User: The target is a bacteriocin-type signal sequence-containing protein from Micromonosporaceae.

Target sequence: MTKMMTRVGDAVLAKVLGREEAGACVPENGQACGCVASNGYCSGGYYFRYYRQGYYNCYGSCVTSTSRSICYTKKVGVC

Starting nanobody, numbered sequentially along the chain: QVKLEESGGGLVQAGGSLRLSCAASGSISSINTMGWFRQAPGKEREFVADIDLGNGNTYYADSVKGRFTIYRDNYKNTVYLQMNSLKPEDTAVYYCNAESRNGREDYWGQGTQVTVSS

This is the structural model for those sequences.
């Protein structure tokens, strides 16, 4: 049985499977990273920017979502 | 520190179009949101549009919805405001805004004048 070179085989397998590097998560994935700015909304004639609890995603970016608790809001202007 | 530089303002007739640009430079990895505000003489600074740089979500003031489009260039750290069907009430100084991920640092450009004549 012919053995393939491990490092060449690993590189080929990664390309065949596609996004294995893109699918691998950094060690911080899921850890809290404080409050994160998100899109604002107009309310009562003012534009408020929302800040929600953040977490690190698979790529190490600090992100949030609308399902996360609001940390605070900041009035930035009128609507 | 982040520096914002607006361009693209000018004088245009009603019904016309302009595209504003806002280029961010400096410590840009900490920026999570960019947007546009405008201020006419004697008025408070008014929200126009913003974009979340992480997920691409946009939000527009009702007064510009359907006429203005905010979008970004992923390769240049630049955000654009395409302004169509301009009206005299769109006349203002347009300011680019950027906000850090944690909201503790706000950055504002020096503004670019947009004048819409009848």
């Amino acid at each position: 049985m012919t053995k393939m070179m491990t490092r060449v085989g690993d590189a080929v397998l990664a390309k065949v499977l596609g996004r294995e590097e893109a699918g691998a998560c950094v060690p911080e994935n899921g850890q809290a990273c404080g409050c994160v700015a998100s899109n604002g909304y107009c309310s009562g004639g003012y534009y408020f920017r929302y800040y929600r609890q953040g977490y690190y995603n698979c790529y190490g970016s600090c992100v949030t979502s609308t399902s996360r608790s609001i940390c605070y809001t900041k009035k930035v202007g009128v609507c | 520190q982040v520096k914002l530089e607006e361009s693209g303002g000018g004088l245009v007739q009603a019904g016309g179009s302009l595209r504003l640009s806002c280029a961010a430079s400096g410590s840009i990895s900490s920026i999570n949101t960019m947007g546009w505000f405008r201020q006419a003489p004697g008025k408070e600074r008014e929200f126009v549009a913003d974009i979340d740089l992480g997920n691409g979500n946009t939000y527009y003031a009702d007064s510009v919805k359907g006429r203005f489009t905010i979008y970004r260039d992923n390769y240049k750290n630049t955000v654009y405001l395409q302004m169509n069907s301009l009206k005299p009430e769109d006349t203002a100084v347009y300011y680019c805004n950027a906000e850090s991920r944690n909201g503790r640092e706000d950055y504002w450009g020096q503004g670019t004048q947009v004048t819409v004549s009848s």

Expert: The complexes discussed here are computer models, and every binding outcome is a prediction drawn from them rather than a measurement.

User: What happens in the first round, with binder Gly103 to Trp?

Expert: It ranks worse. Gly103, in CDR3, hydrogen-bonds through its backbone to target Lys74. With tryptophan the nanobody cannot be placed reliably, perhaps because the loop cannot fit a large ring and keep that bond.

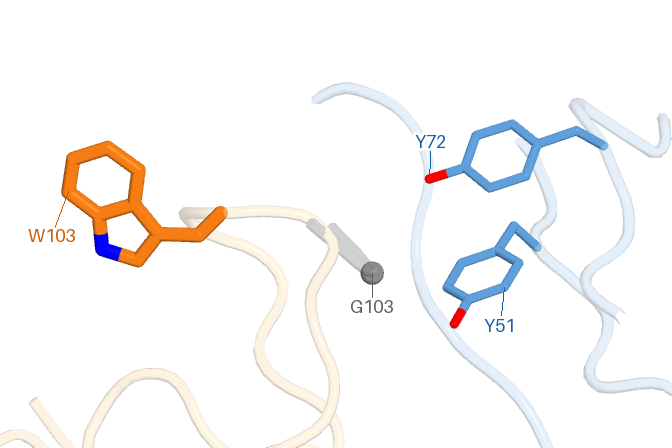
Gly103 to Trp, overlaid on the earlier pose near target Tyr51 and Tyr72, with the old side chain gray, the new one orange and target residues blue. The close-ups each come from a single predicted structure, whose polar contacts are dashed; the text goes by what most predictions agree on, which may be fewer bonds.

User: What about Glu99 to Arg, also in CDR3?

Expert: This is predicted to be harmful. Glu99 forms salt bridges with target Arg49 and Lys74 and a hydrogen bond with Tyr51. Arginine yields no dependable binding mode, plausibly because it brings a positive charge to an already positive patch.

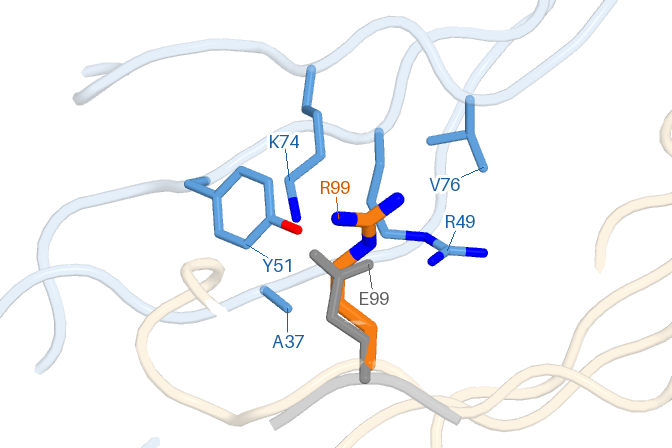
Glu99 to Arg, overlaid on the earlier pose near target Arg49, Tyr51 and Lys74.

User: How does Asp50 to Glu fare in CDR2?

Expert: The modelled interface deteriorates. Asp50 hydrogen-bonds to target Asn39 and Tyr47, whereas the glutamate variant has no trustworthy placement. The charge is unchanged, so the extra length may be the problem.

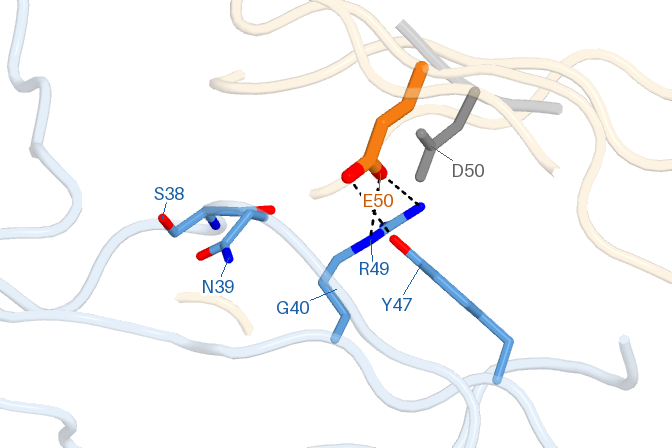
Asp50 to Glu, with target Asn39, Tyr47 and Arg49.

User: And Asp50 to Ala?

Expert: It is inferior by the score, and the pose is again uncertain. Alanine cannot make aspartate's side-chain hydrogen bonds. Together, the two mutations suggest that this site needs a polar group with just the right reach. The starting design remains the running best.

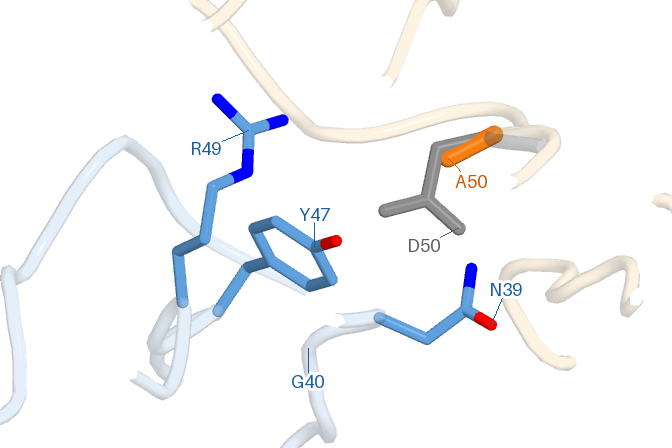
Asp50 to Ala, overlaid on the earlier pose near target Asn39, Tyr47 and Arg49.

User: What does Asp52 to Leu do in the same loop?

Expert: It is predicted to stabilize the complex and becomes the running best. Asp52 only grazes target Ala37, Ser38 and Asn39, while leucine rests against Ala37 and Ser38. Trading a poorly partnered charge for close contact may outweigh the losses elsewhere, which include hydrogen bonds from binder Asn32 to target Ala37 and from binder Asp50 to target Asn39.

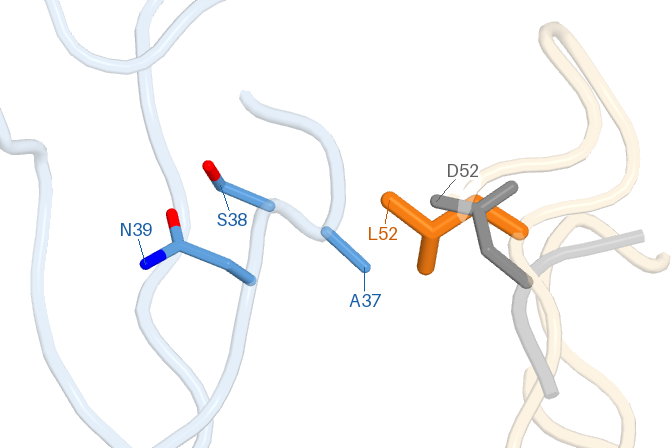
Asp52 to Leu, with target Ala37, Ser38 and Asn39.

User: Next is Tyr59 to Pro, further along CDR2.

Expert: The modelled interface improves, so proline is carried forward. Tyr59 lies against target Gly40, Tyr41 and Tyr47, and proline retains only Gly40, which does not explain a gain. Its rigid ring may reposition nearby residues: binder Phe37 regains contact with target Tyr47, Leu52 reaches target Asn39, and Gly54 forms a backbone hydrogen bond with target Thr64.

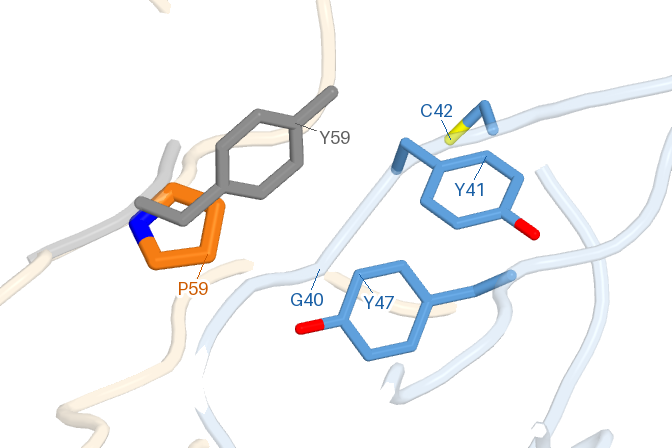
Tyr59 to Pro, with target Gly40, Tyr41 and Tyr47.

User: How does Leu52 to Asn compare?

Expert: It is superior by the score and gives a new running best. Leucine sits against target Ala37 and Asn39, while asparagine hydrogen-bonds to the backbone of Ala37 and Ser38. A neutral amide, able to donate as well as accept hydrogen bonds, probably suits this exposed strand better than leucine or aspartate. Binder Asn55 also switches its hydrogen bond from target Ser38 to Asn39, and the Gly54 bond disappears.

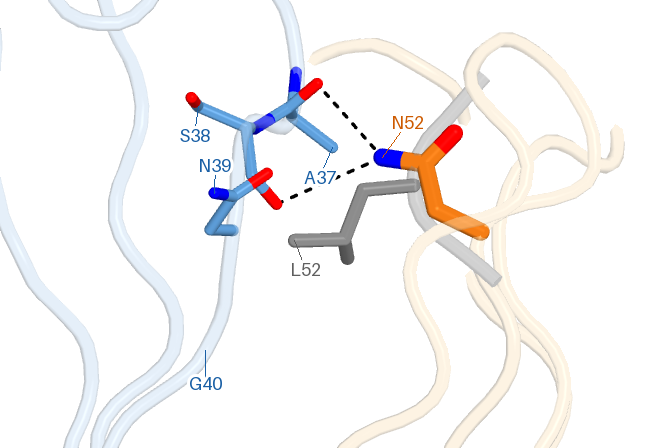
Leu52 to Asn, with target Ala37, Ser38 and Asn39.

User: Back in CDR3, what about Asn102 to Ile?

Expert: That ranks worse. Both residues make the same backbone hydrogen bond to target Tyr72, and binder Asn32 even gains contact with target Ala37. The contacts leave the decline unexplained, though a branched side chain may fit the turn of the loop less well.

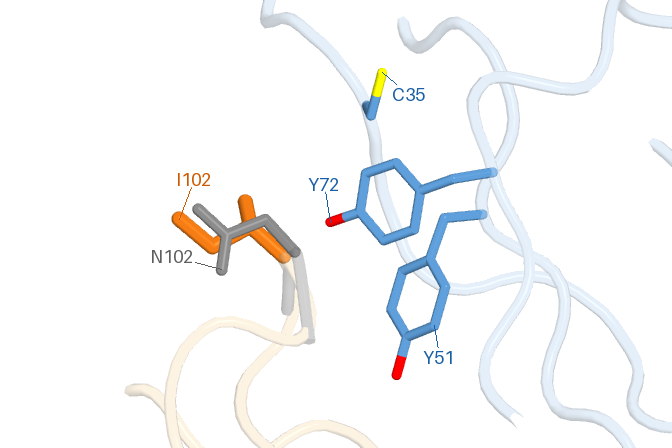
Asn102 to Ile, with target Cys35, Tyr51 and Tyr72.

User: What comes of Gly103 to Phe?

Expert: It is predicted to destabilize the complex. The ring nestles against target Cys35, Tyr51 and Tyr72, but the backbone hydrogen bond moves from Lys74 to Tyr72. Binder Arg101 loses its hold on target Val36 and Ala37, and binder Asn57 its bond to target Gly40. As with tryptophan, bulk here seems to disturb the loop's fit.

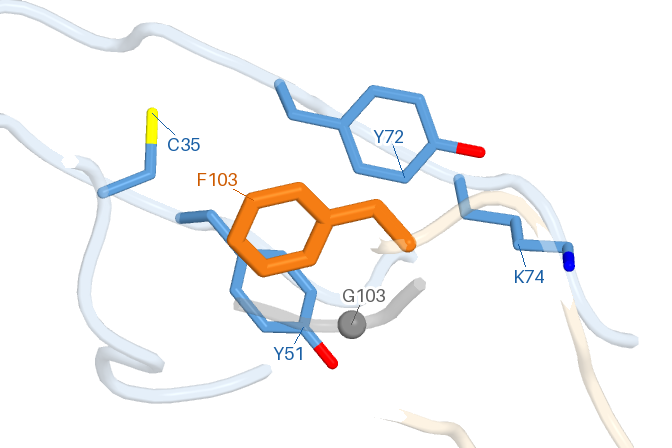
Gly103 to Phe, with target Cys35, Tyr51, Tyr72 and Lys74.

User: And Asn57 to Ser, in CDR2?

Expert: This mutation is predicted to be harmless, with no gain either, so Asn57 stays. Asparagine leans on target Asn39 and hydrogen-bonds to the backbone of Gly40, while the shorter serine only brushes Asn39. Those contacts apparently contribute little.

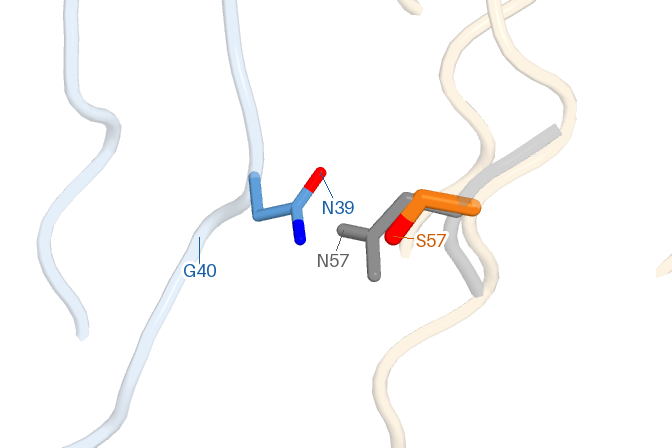
Asn57 to Ser, with target Asn39 and Gly40.

User: What is the effect of Asn97 to Asp, in CDR3?

Expert: It ranks about the same and is not kept. A hydrogen bond with target Arg49 becomes a salt bridge. That arginine already has an acidic partner in binder Glu99, so the added attraction may only repay the cost of stripping water from another charge.

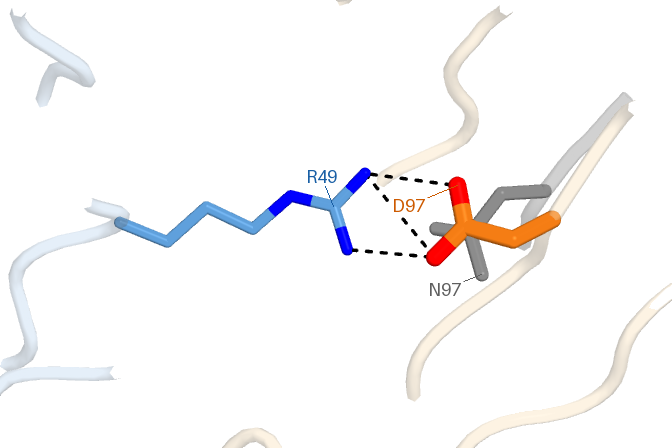
Asn97 to Asp, with target Arg49.

User: What does Asn52 to Ala do?

Expert: The modelled interface deteriorates sharply. Alanine touches target Ala37 but cannot form asparagine's hydrogen bonds to the Ala37 and Ser38 backbone, and binder Asn57 lets go of target Gly40. With neither an amide nor leucine's bulk, it likely offers this strand too little.

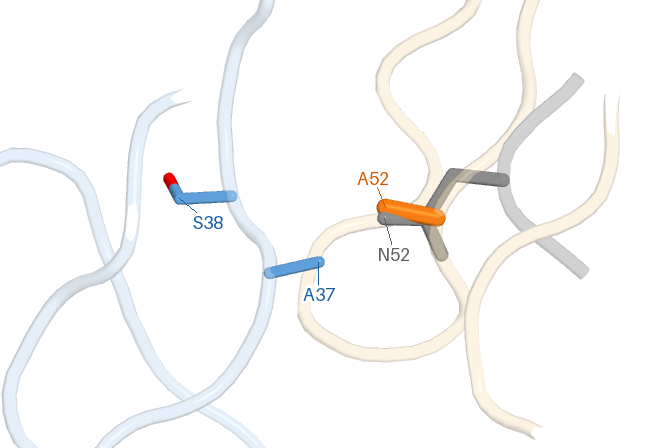
Asn52 to Ala, with target Ala37 and Ser38.

User: How about Asp106 to Asn, late in CDR3?

Expert: The ranking is essentially unchanged, and aspartate stays. In the running best, Asp106 hardly reaches target Lys74, and asparagine has similarly faint contact with Arg49 and Lys74. A charge this far out appears dispensable.

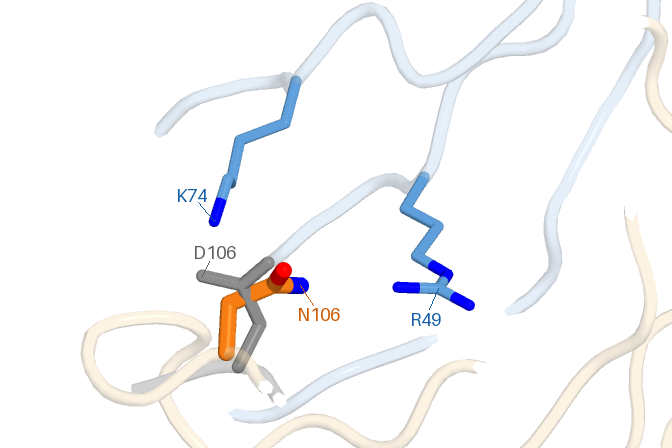
Asp106 to Asn, with target Arg49 and Lys74.

User: And Arg101 to Leu, in that loop too?

Expert: It is predicted to be neutral and is not carried forward. Leucine keeps arginine's contact with target Val36 and its backbone hydrogen bond with Ala37. It gives up target Cys62, and binder Asn52 loses its bond to Ala37, without evident cost. Position 101 seems to work through its backbone and nonpolar surface more than its charge.

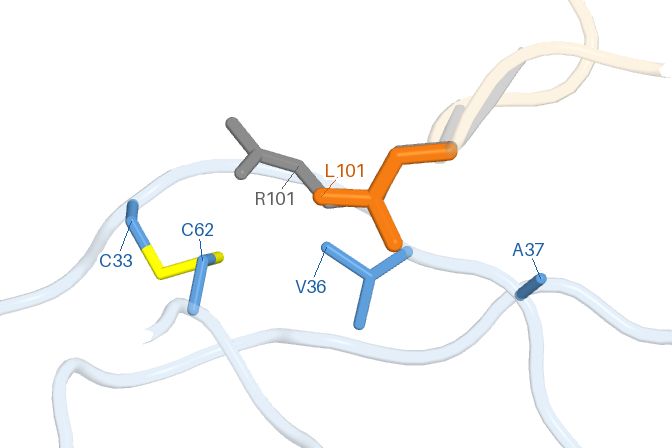
Arg101 to Leu, with target Val36, Ala37 and Cys62.

User: In CDR1, how does Thr33 to Glu fare?

Expert: It is far inferior by the score. Thr33 rests against target Arg49, and glutamate adds a salt bridge there plus contact with Ala37. However, binder Asn57 and Pro59 both lose touch with target Gly40. The longer, charged side chain may crowd a region that already holds binder Asp50 and Glu99, pushing CDR2 away.

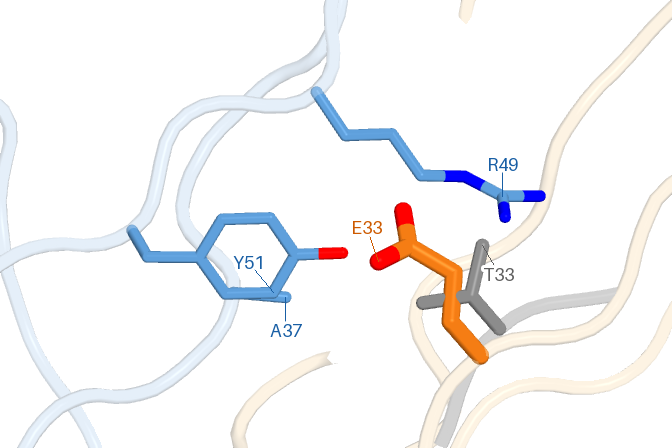
Thr33 to Glu, with target Ala37, Arg49 and Tyr51.

User: What about Gly35 to Pro, two residues along?

Expert: This is predicted to be very harmful. Neither residue does more than skim target Arg49, yet the whole pose shifts. Despite some new contacts with target Ser38 and Asn39, binder Thr33 leaves Arg49, and framework Phe47 leaves target Cys42 and Cys79. Proline lacks a backbone amide hydrogen and probably distorts the nanobody's own strand.

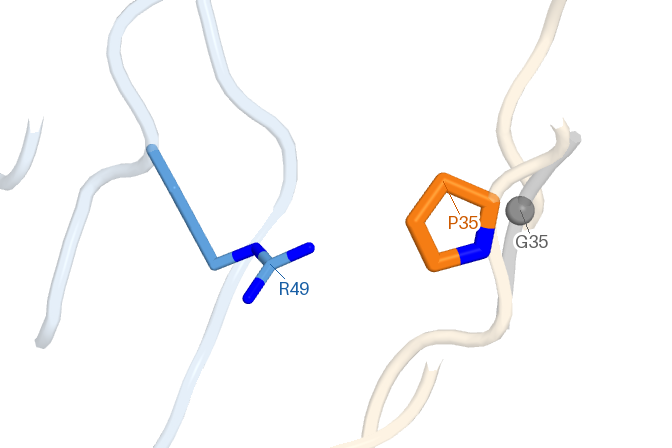
Gly35 to Pro, with the old binder overlaid on the new pose beside target Arg49.

User: And Asp106 to Glu?

Expert: It ranks about level with the running best, which stays in place. The longer side chain turns a glancing contact with target Lys74 into a salt bridge. Since removing the charge also changes little, this position appears peripheral.

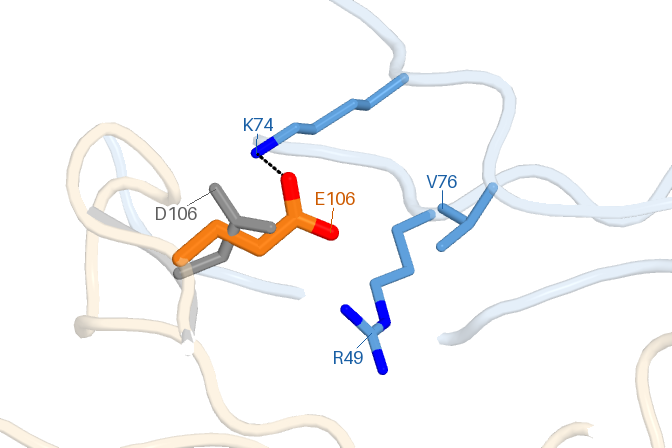
Asp106 to Glu, with target Arg49, Lys74 and Val76.

User: Which design is best overall, and what does this target want from a binder?

Expert: The best comes from round seven and carries Asp52 to Asn, by way of leucine, and Tyr59 to Pro. It ranks far better than the start, and its interface is predicted with confidence.

Final sequence: QVKLEESGGGLVQAGGSLRLSCAASGSISSINTMGWFRQAPGKEREFVADINLGNGNTPYADSVKGRFTIYRDNYKNTVYLQMNSLKPEDTAVYYCNAESRNGREDYWGQGTQVTVSS

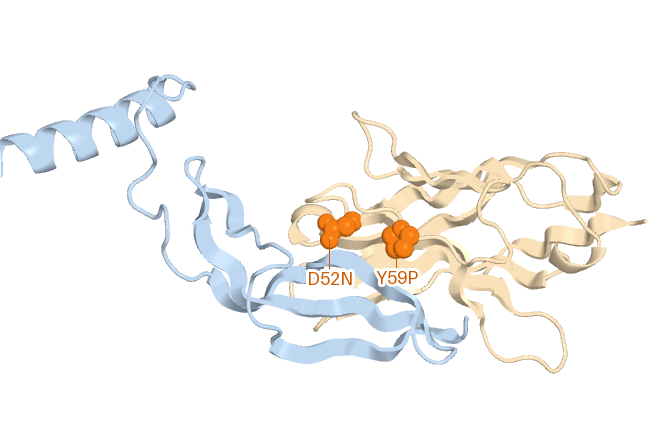
The whole final complex, with the target pale blue, the binder pale orange and side chains that differ from the start as orange spheres.

The predictions favor a neutral amide at binder position 52, facing the backbone of target Ala37 and Ser38, and proline over tyrosine at 59, against target Gly40 and Tyr47. They favor keeping the short, acidic Asp50, which in this design pairs with target Tyr47 and Arg49, and Glu99 for target Arg49, Tyr51 and Lys74.

Binder residues 101 to 103 supply backbone hydrogen bonds to target Ala37, Tyr72 and Lys74, and do best with Asn102 and Gly103 retained. Framework Phe37 and Phe47 cover target Tyr47, Val76 and the nearby cysteines, while residues 44 to 47 run alongside target Val78, though no round tests these positions. Positions 57, 97, 101 and 106 tolerate the mutations tried.

The predictions argue against aromatic bulk at 103, isoleucine at 102, a positive charge at 99, lengthening or trimming Asp50, alanine at 52, glutamate at 33 and proline at 35. Extra salt bridges to target Arg49 or Lys74 bring no predicted gain, so the models favor fitting the target's exposed backbone over adding charge.